Q: The target is a DUF3788 family protein from a Saprospiraceae bacterium: MSEEPVISVFQDKDQMPDAQGLKIQLEDTYAYWNNIHDFVLDHYPKAVELWSFFSKKYGWGYRLKDKRRAIIYLTPYSGYFVVTMLFGPRALASVYASDIDPWIKKTLEEGKQYPEGKVLRIPVKDATWLDSIKKLIAIKLAF

The starting binder is a nanobody, numbered sequentially along its chain: DVQLVESGGGLVQPGGSLRLSCAASESIEDVPISAWYRQGPGEQRELVAVIFINGLAFYADSVKGRFTISRDNAKNMVYLLMSNLRPEDTAVYYCNRPSKDPWGQGTQVTVSS

This is the structural model for those sequences.
């Protein structure tokens, strides 16, 4: 359907987010952010974390990456965050073949096709998608 | 640079079991991710199972509950134990790691009565 861009709650170019500011903004969902963060670093120690100011329009975003690509982006909002992942064609095929929630598969099917693959955005407002996100990370890291 | 050699394939009846082996030419103890893939006749290569450095594993839905991926750092081996095999599991099986080229020759698994 419509493709809404992610827009960070952190809009000040001169103030890179820190843990305290992030905790205040995410409220109860800060625990889920850390759960995902720790999952990536525990299972893929080569990952490097990075805050980037993308523009005054989009604000500060967070990613975990290696030398080749971003593994996962996290965009903080007030009271929640959005996970963004890009899946190339082979990884995407594995997502469709997996036991991942049908909502995620449908979202990917209906999403815009880019030359690099498809973008998945998942709002994290509670624990609903944590296990799915971990499976998606595992699939992406295999490619 | 590193060599990965698959073995253990063969002809097996439906319901049977096989263990595939992936021998690495270098230590695997610092390798964060290893995976098994397969390619059936006329199909795209697909992910079968993933194992992380800490031993956590993930599986394709089609093999979940029947296949087990494991690693043995002392022997520099990654294994795929396949149980309750079905004709649709017939494929060439490959082990590899993310972004590593080239792929090995794989090992053929044929499930037929």
């Amino acid at each position: 359907m419509s493709e809404e861009p992610v827009i960070s709650v952190f809009q000040d170019k001169d103030q890179m987010p820190d843990a305290q500011g992030l905790k205040i903004q995410l409220e109860d969902t800060y625990a889920y952010w850390n759960n995902i963060h720790d999952f990536v670093l525990d299972h893929y120690p080569k990952a490097v974390e990075l805050w980037s100011f993308f523009s005054k329009k989009y604000g500060w975003g967070y990613r975990l990456k290696d030398k080749r690509r971003a593994i996962i982006y996290l965009t903080p909002y007030s009271g929640y965050f959005v996970v963004t992942m890009l899946f190339g064609p082979r990884a995407l095929a594995s997502v469709y073949a997996s036991d991942i929630d049908p909502w995620i598969k449908k979202t990917l099917e209906e999403g815009k096709q880019y030359p690099e693959g498809k973008v998945l955005r998942i709002p994290v407002k509670d624990a609903t998608w944590l296990d799915s996100i971990k499976k998606l990370i595992a699939i992406k890291l295999a490619f | 640079d590193v060599q990965l050699v698959e073995s253990g394939g063969g002809l097996v009846q439906p319901g049977g079991s096989l263990r595939l082996s992936c021998a690495a030419s270098e230590s695997i103890e610092d390798v964060p991710i290893s995976a098994w893939y397969r390619q059936g006749p006329g199909e795209q290569r697909e992910l079968v199972a993933v194992i992380f450095i800490n031993g956590l594993a993930f599986y394709a839905d089609s093999v979940k509950g029947r296949f087990t991926i494991s690693r043995d750092n002392a022997k520099n081996m990654v294994y795929l134990l396949m149980s309750n095999l079905r004709p649709e599991d017939t494929a060439v099986y490959y082990c590899n790691r993310p972004s590593k080229d080239p792929w090995g020759q794989g090992t053929q698994v044929t499930v037929s009565s």

A: Every structure and binding outcome here is predicted rather than measured.

Q: Does replacing the binder's F with L at position 52 make the association less stable?

A: Yes, predicted stability falls, so the starting design remains the baseline. In CDR2, F52 rests against target H43, A138 and L141. The smaller leucine may fill that space less well, but the mutant cannot be placed reliably.

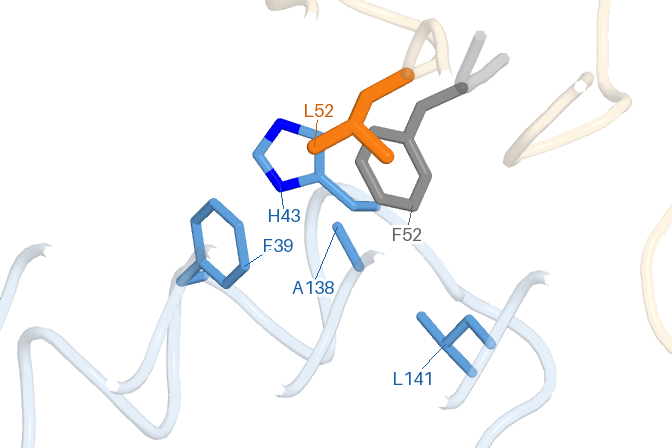
F to L at position 52, with the old side chain gray, the new one orange, and target F39, H43, A138 and L141 blue. Throughout, dashed lines are the polar contacts of just the one model drawn; the description keeps to bonds found in a majority of the models.

Q: Do N to L at position 54 and S to D at position 99 bring stronger binding?

A: Yes, stronger binding is predicted, making this the baseline. L54 trades a hydrogen bond to target H43 for packing against D42 and H43. In CDR3, binder D99 forms a salt bridge with target R68, where serine made a hydrogen bond. Either replacement could be responsible.

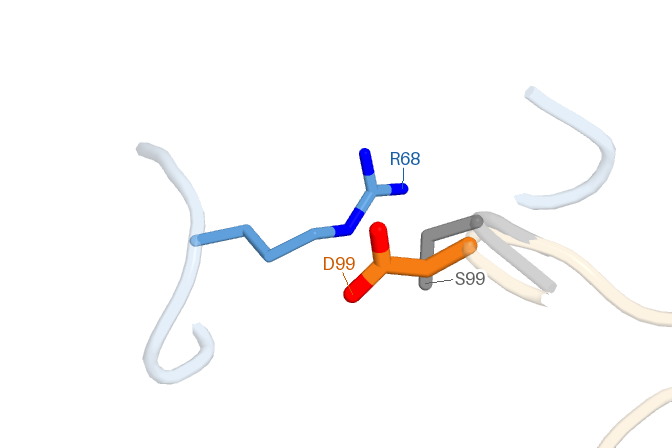
S to D at position 99, beside target R68.

Q: How do P to V at position 32 and F to L at position 52 affect recognition?

A: Predicted recognition suffers badly. P32, in CDR1, normally touches target Y44 and K46. Losing proline's rigidity along with the ring of F52 may unsettle both loops.

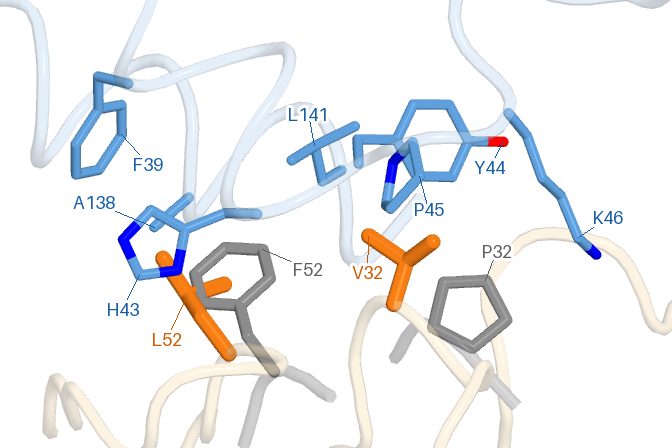
P to V at position 32 and F to L at position 52, near target H43, Y44, K46 and L141.

Q: Does pairing P to V at position 32 with I to R at position 53 do anything to binding?

A: Yes, it greatly weakens predicted binding. The original residues cover target Y44, P45 and K46. With no dependable model of the mutant complex, neither replacement can be singled out.

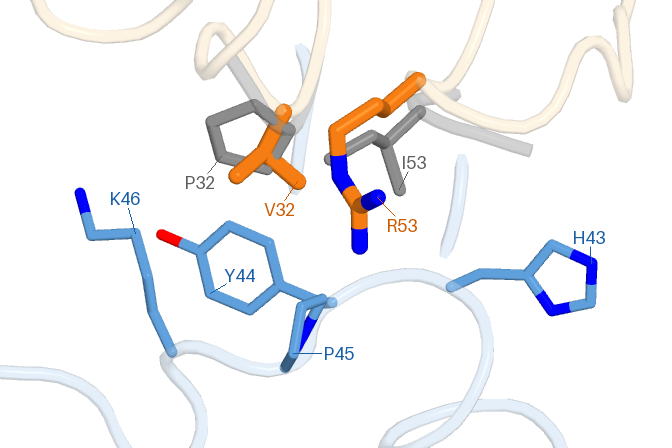
P to V at position 32 and I to R at position 53, near target Y44, P45 and K46.

Q: How do I to F at position 53 and F to H at position 58 change affinity?

A: Expected affinity drops sharply. I53 meets target P45, while F58 lies against target F39, K135 and A138. Extra bulk at the first site or a more polar ring at the second might disturb packing.

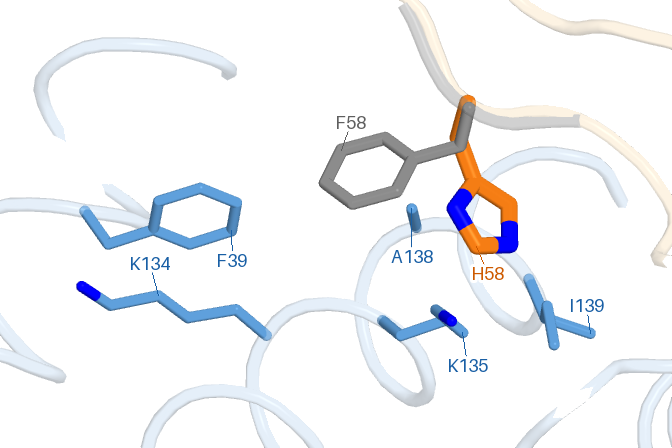
F to H at position 58, overlaid on the baseline pose near target F39, K135 and A138.

Q: Do L to F at position 56 and D to K at position 99 destabilise the association?

A: Yes, it is modelled as less stable. F56 keeps leucine's contact with target F39 but loses H43, and binder F58 shifts from target F39 to S98 and I139. K99 puts a positive charge beside target R68 in place of the salt bridge, a plausible cause.

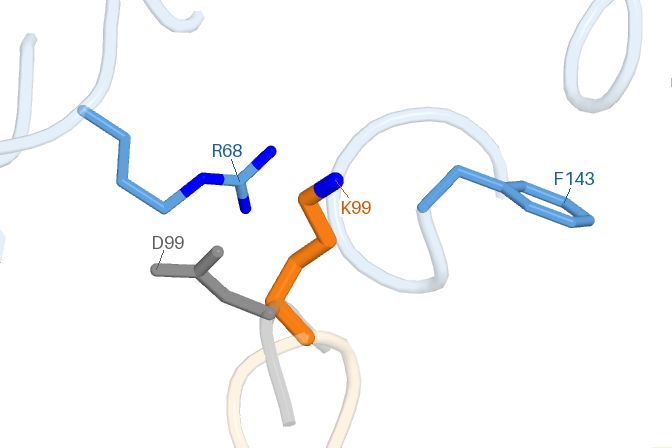
D to K at position 99, beside target R68 and F143.

Q: Do L to V at position 54 and D to Y at position 99 give stronger binding than the baseline?

A: No, predicted binding is much weaker. Valine may not reach target D42 and H43 as leucine does, and neutral tyrosine cannot form a salt bridge with target R68.

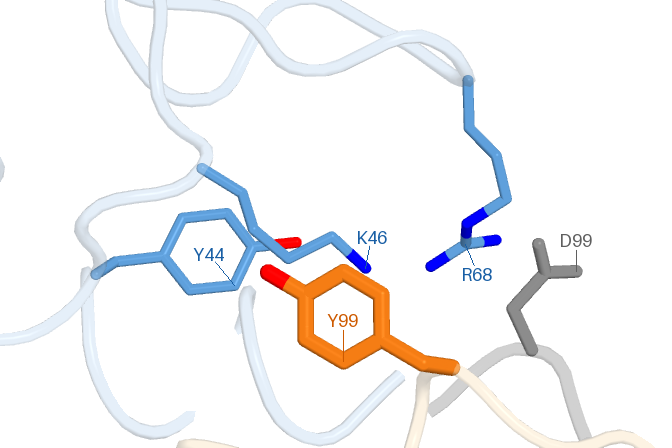
D to Y at position 99, overlaid on the baseline pose near target Y44, K46 and R68.

Q: What happens to recognition with F to L at position 52 and I to V at position 53?

A: It is predicted to deteriorate severely. Both side chains shrink, perhaps loosening the fit around target H43, P45 and L141, though the new contacts are uncertain.

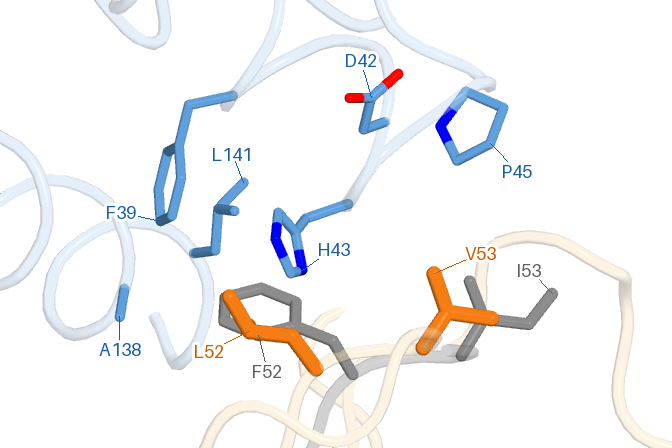
F to L at position 52 and I to V at position 53, near target H43, P45 and L141.

Q: Does P to K at position 98 affect binding at all?

A: Yes, it weakens computed binding. P98 sits against target L141 and A142. A flexible, charged lysine may suit that nonpolar helix surface poorly.

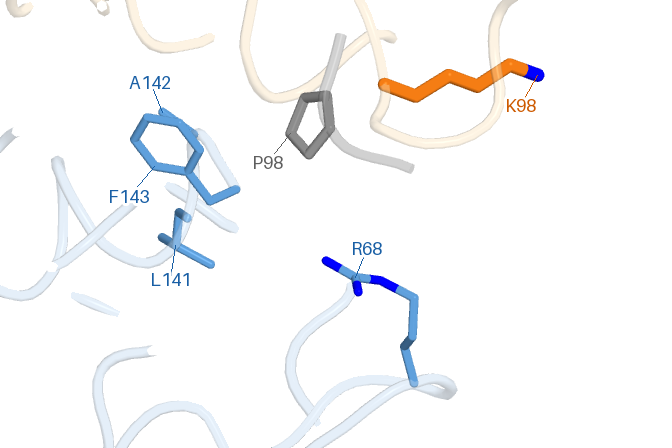
P to K at position 98, near target R68, L141, A142 and F143.

Q: What do I to V at position 33 and F to D at position 58 do to affinity?

A: They lower predicted affinity substantially. I33 touches target Y44 and L141, and valine offers less surface. Aspartate puts a charge where F58 meets target F39, K135 and A138. Both could cost hydrophobic packing.

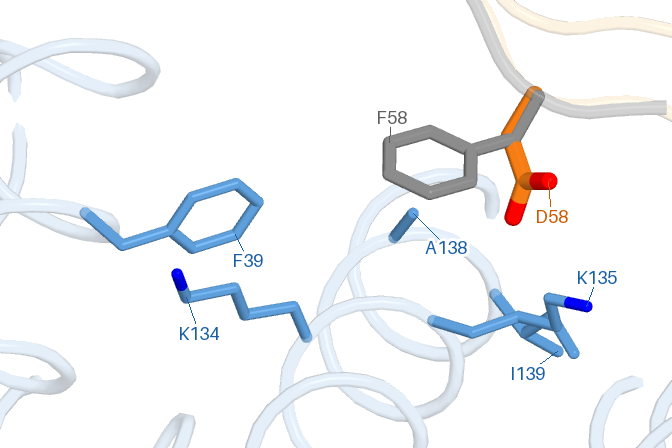
F to D at position 58, overlaid on the baseline pose near target F39, K135 and A138.

Q: Do F to L at position 52 and I to R at position 53 make the association less stable?

A: No, it is predicted to be far more stable, and this mutant becomes the baseline. L52 keeps target H43 and A138 and exchanges L141 for F39. R53 retains the contact with target P45, adds H43 and hydrogen bonds to the backbone of D42. The backbone of binder L54 also gains a hydrogen bond to target H43.

Each replacement appears in earlier, poorer mutants, so they seem to cooperate. Perhaps the smaller leucine lets CDR2 settle where arginine can reach the target backbone.

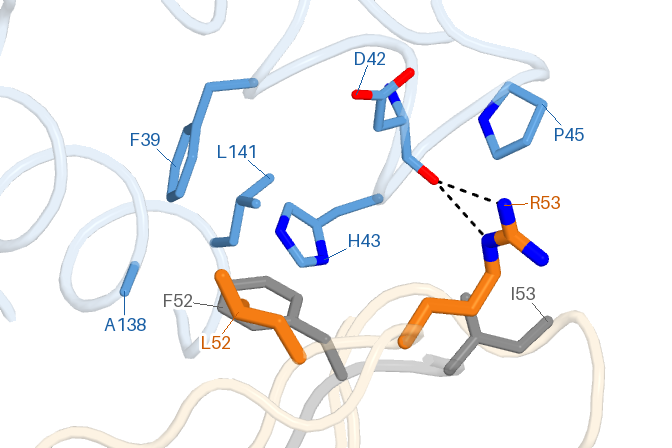
F to L at position 52 and I to R at position 53, near target F39, D42, H43 and P45.

Q: Do L to F at position 54 and D to Y at position 99 strengthen binding?

A: No, modelled binding weakens greatly. The salt bridge to target R68 is no longer possible, and a ring might crowd the spot where L54 meets target D42 and H43.

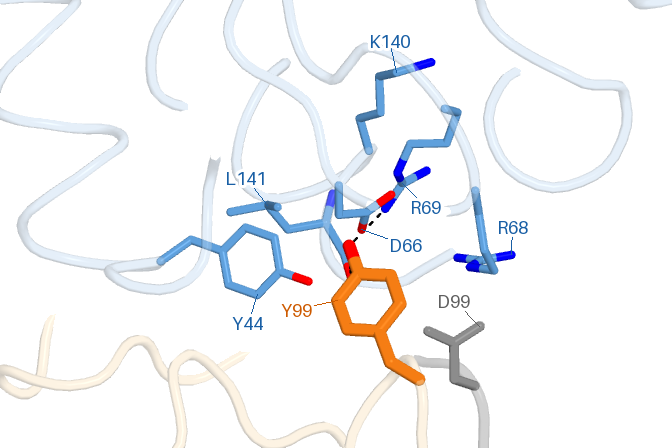
D to Y at position 99, near target Y44, R68 and L141.

Q: Can you explain the effect of R to Q at position 53 on recognition?

A: Predicted recognition suffers heavily. Glutamine is shorter and uncharged, so it may fail to reproduce arginine's hydrogen bond to target D42 and its packing along H43 and P45.

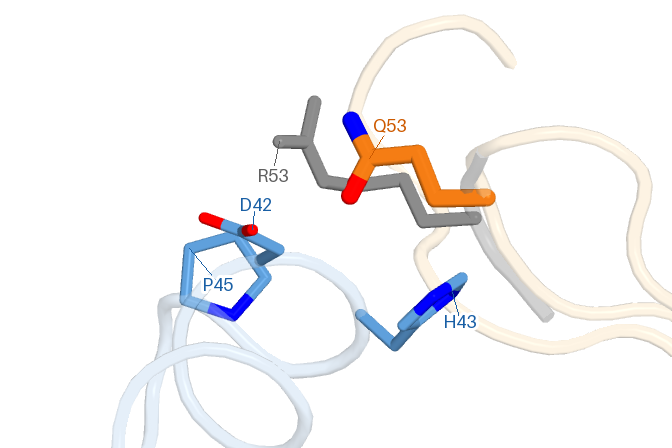
R to Q at position 53, beside target D42, H43 and P45.

Q: Do L to Y at position 52 and P to S at position 98 make any difference?

A: Yes, expected binding is far weaker. Tyrosine may be too large for leucine's place among target F39, H43 and A138. P98 only grazes target R68 and L141 in this baseline, but could help shape CDR3.

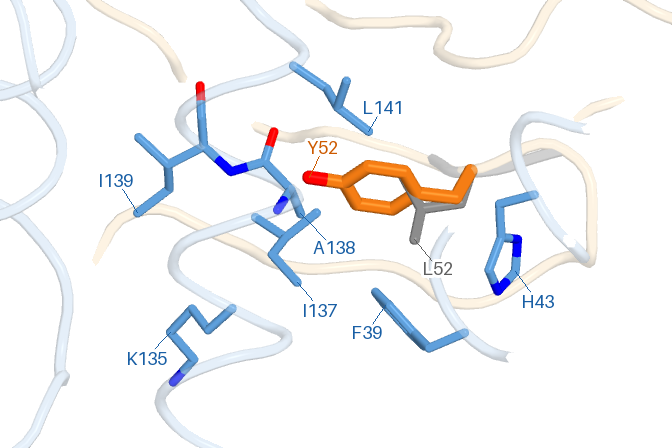
L to Y at position 52, overlaid on the baseline pose near target F39, H43 and A138.

Q: How does L to F at position 56 alone change affinity?

A: It raises predicted affinity and joins the baseline. Leucine touches only target F39, whereas the broader ring also reaches K134, K135 and A138, apparently bridging two helices. Binder F58 gives up target A138 and gains S98 and I139. This points to K99 as the problem in the earlier pairing, although the baseline differs.

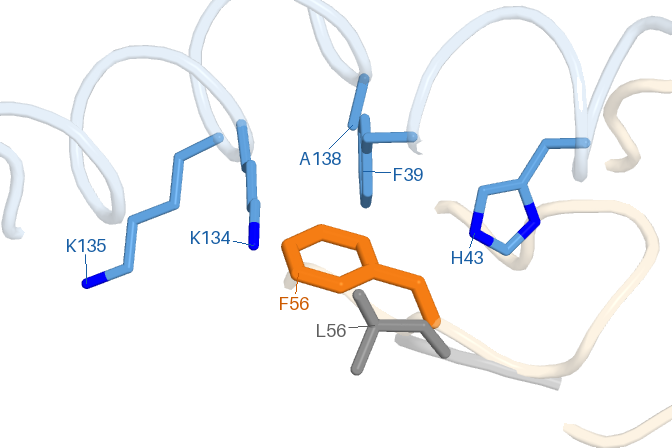
L to F at position 56, near target F39, K134, K135 and A138.

Q: Do L to V at position 52 and L to F at position 54 reduce the association's stability?

A: Yes, predicted stability falls steeply. Both leucines touch target H43, so shortening one and enlarging the other may spoil that fit, but no trustworthy arrangement emerges to confirm it.

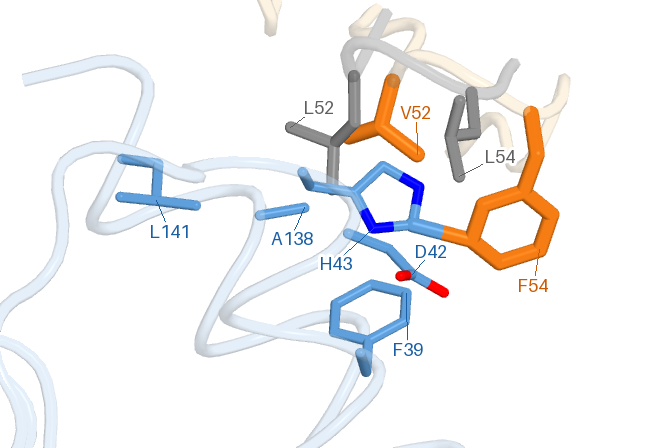
L to V at position 52 and L to F at position 54, near target F39, D42, H43 and A138.

Q: Which design comes out best overall?

A: The one carrying L52, R53, L54, F56 and D99, predicted to bind far better than the start: DVQLVESGGGLVQPGGSLRLSCAASESIEDVPISAWYRQGPGEQRELVAVILRLGFAFYADSVKGRFTISRDNAKNMVYLLMSNLRPEDTAVYYCNRPDKDPWGQGTQVTVSS

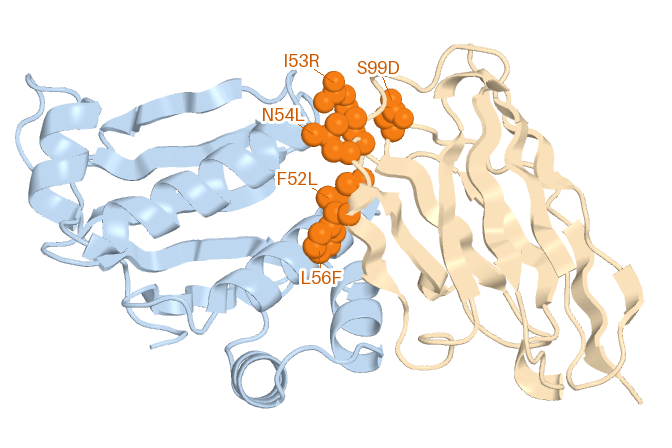
The final complex, with the target pale blue, the binder pale orange and side chains that differ from the start as orange spheres.

Q: What does this target want from a binder?

A: The predictions favor a closely fitted CDR2. That means leucine at 52 paired with arginine at 53, plus leucine at 54, around target F39, D42, H43 and P45. Phenylalanines at 56 and 58 cover the target helix bearing K135.

Unchanged residues complete the modelled interface. Nonpolar P32, I33 and P98, with framework Y37 and L47, cover target Y44 and L141 to F143, while binder K64 forms a salt bridge with the target's own D99. Aspartate looks preferable at binder position 99, though it is never changed alone and its salt bridge is not among the final contacts.

The predictions disfavor glutamine at 53, lysine at 98, and leucine at 52 without R53. Less certainly, since these come in pairs, they argue against resizing L52 or L54, valine at 32 or 33, polar residues at 58, and lysine or tyrosine at 99.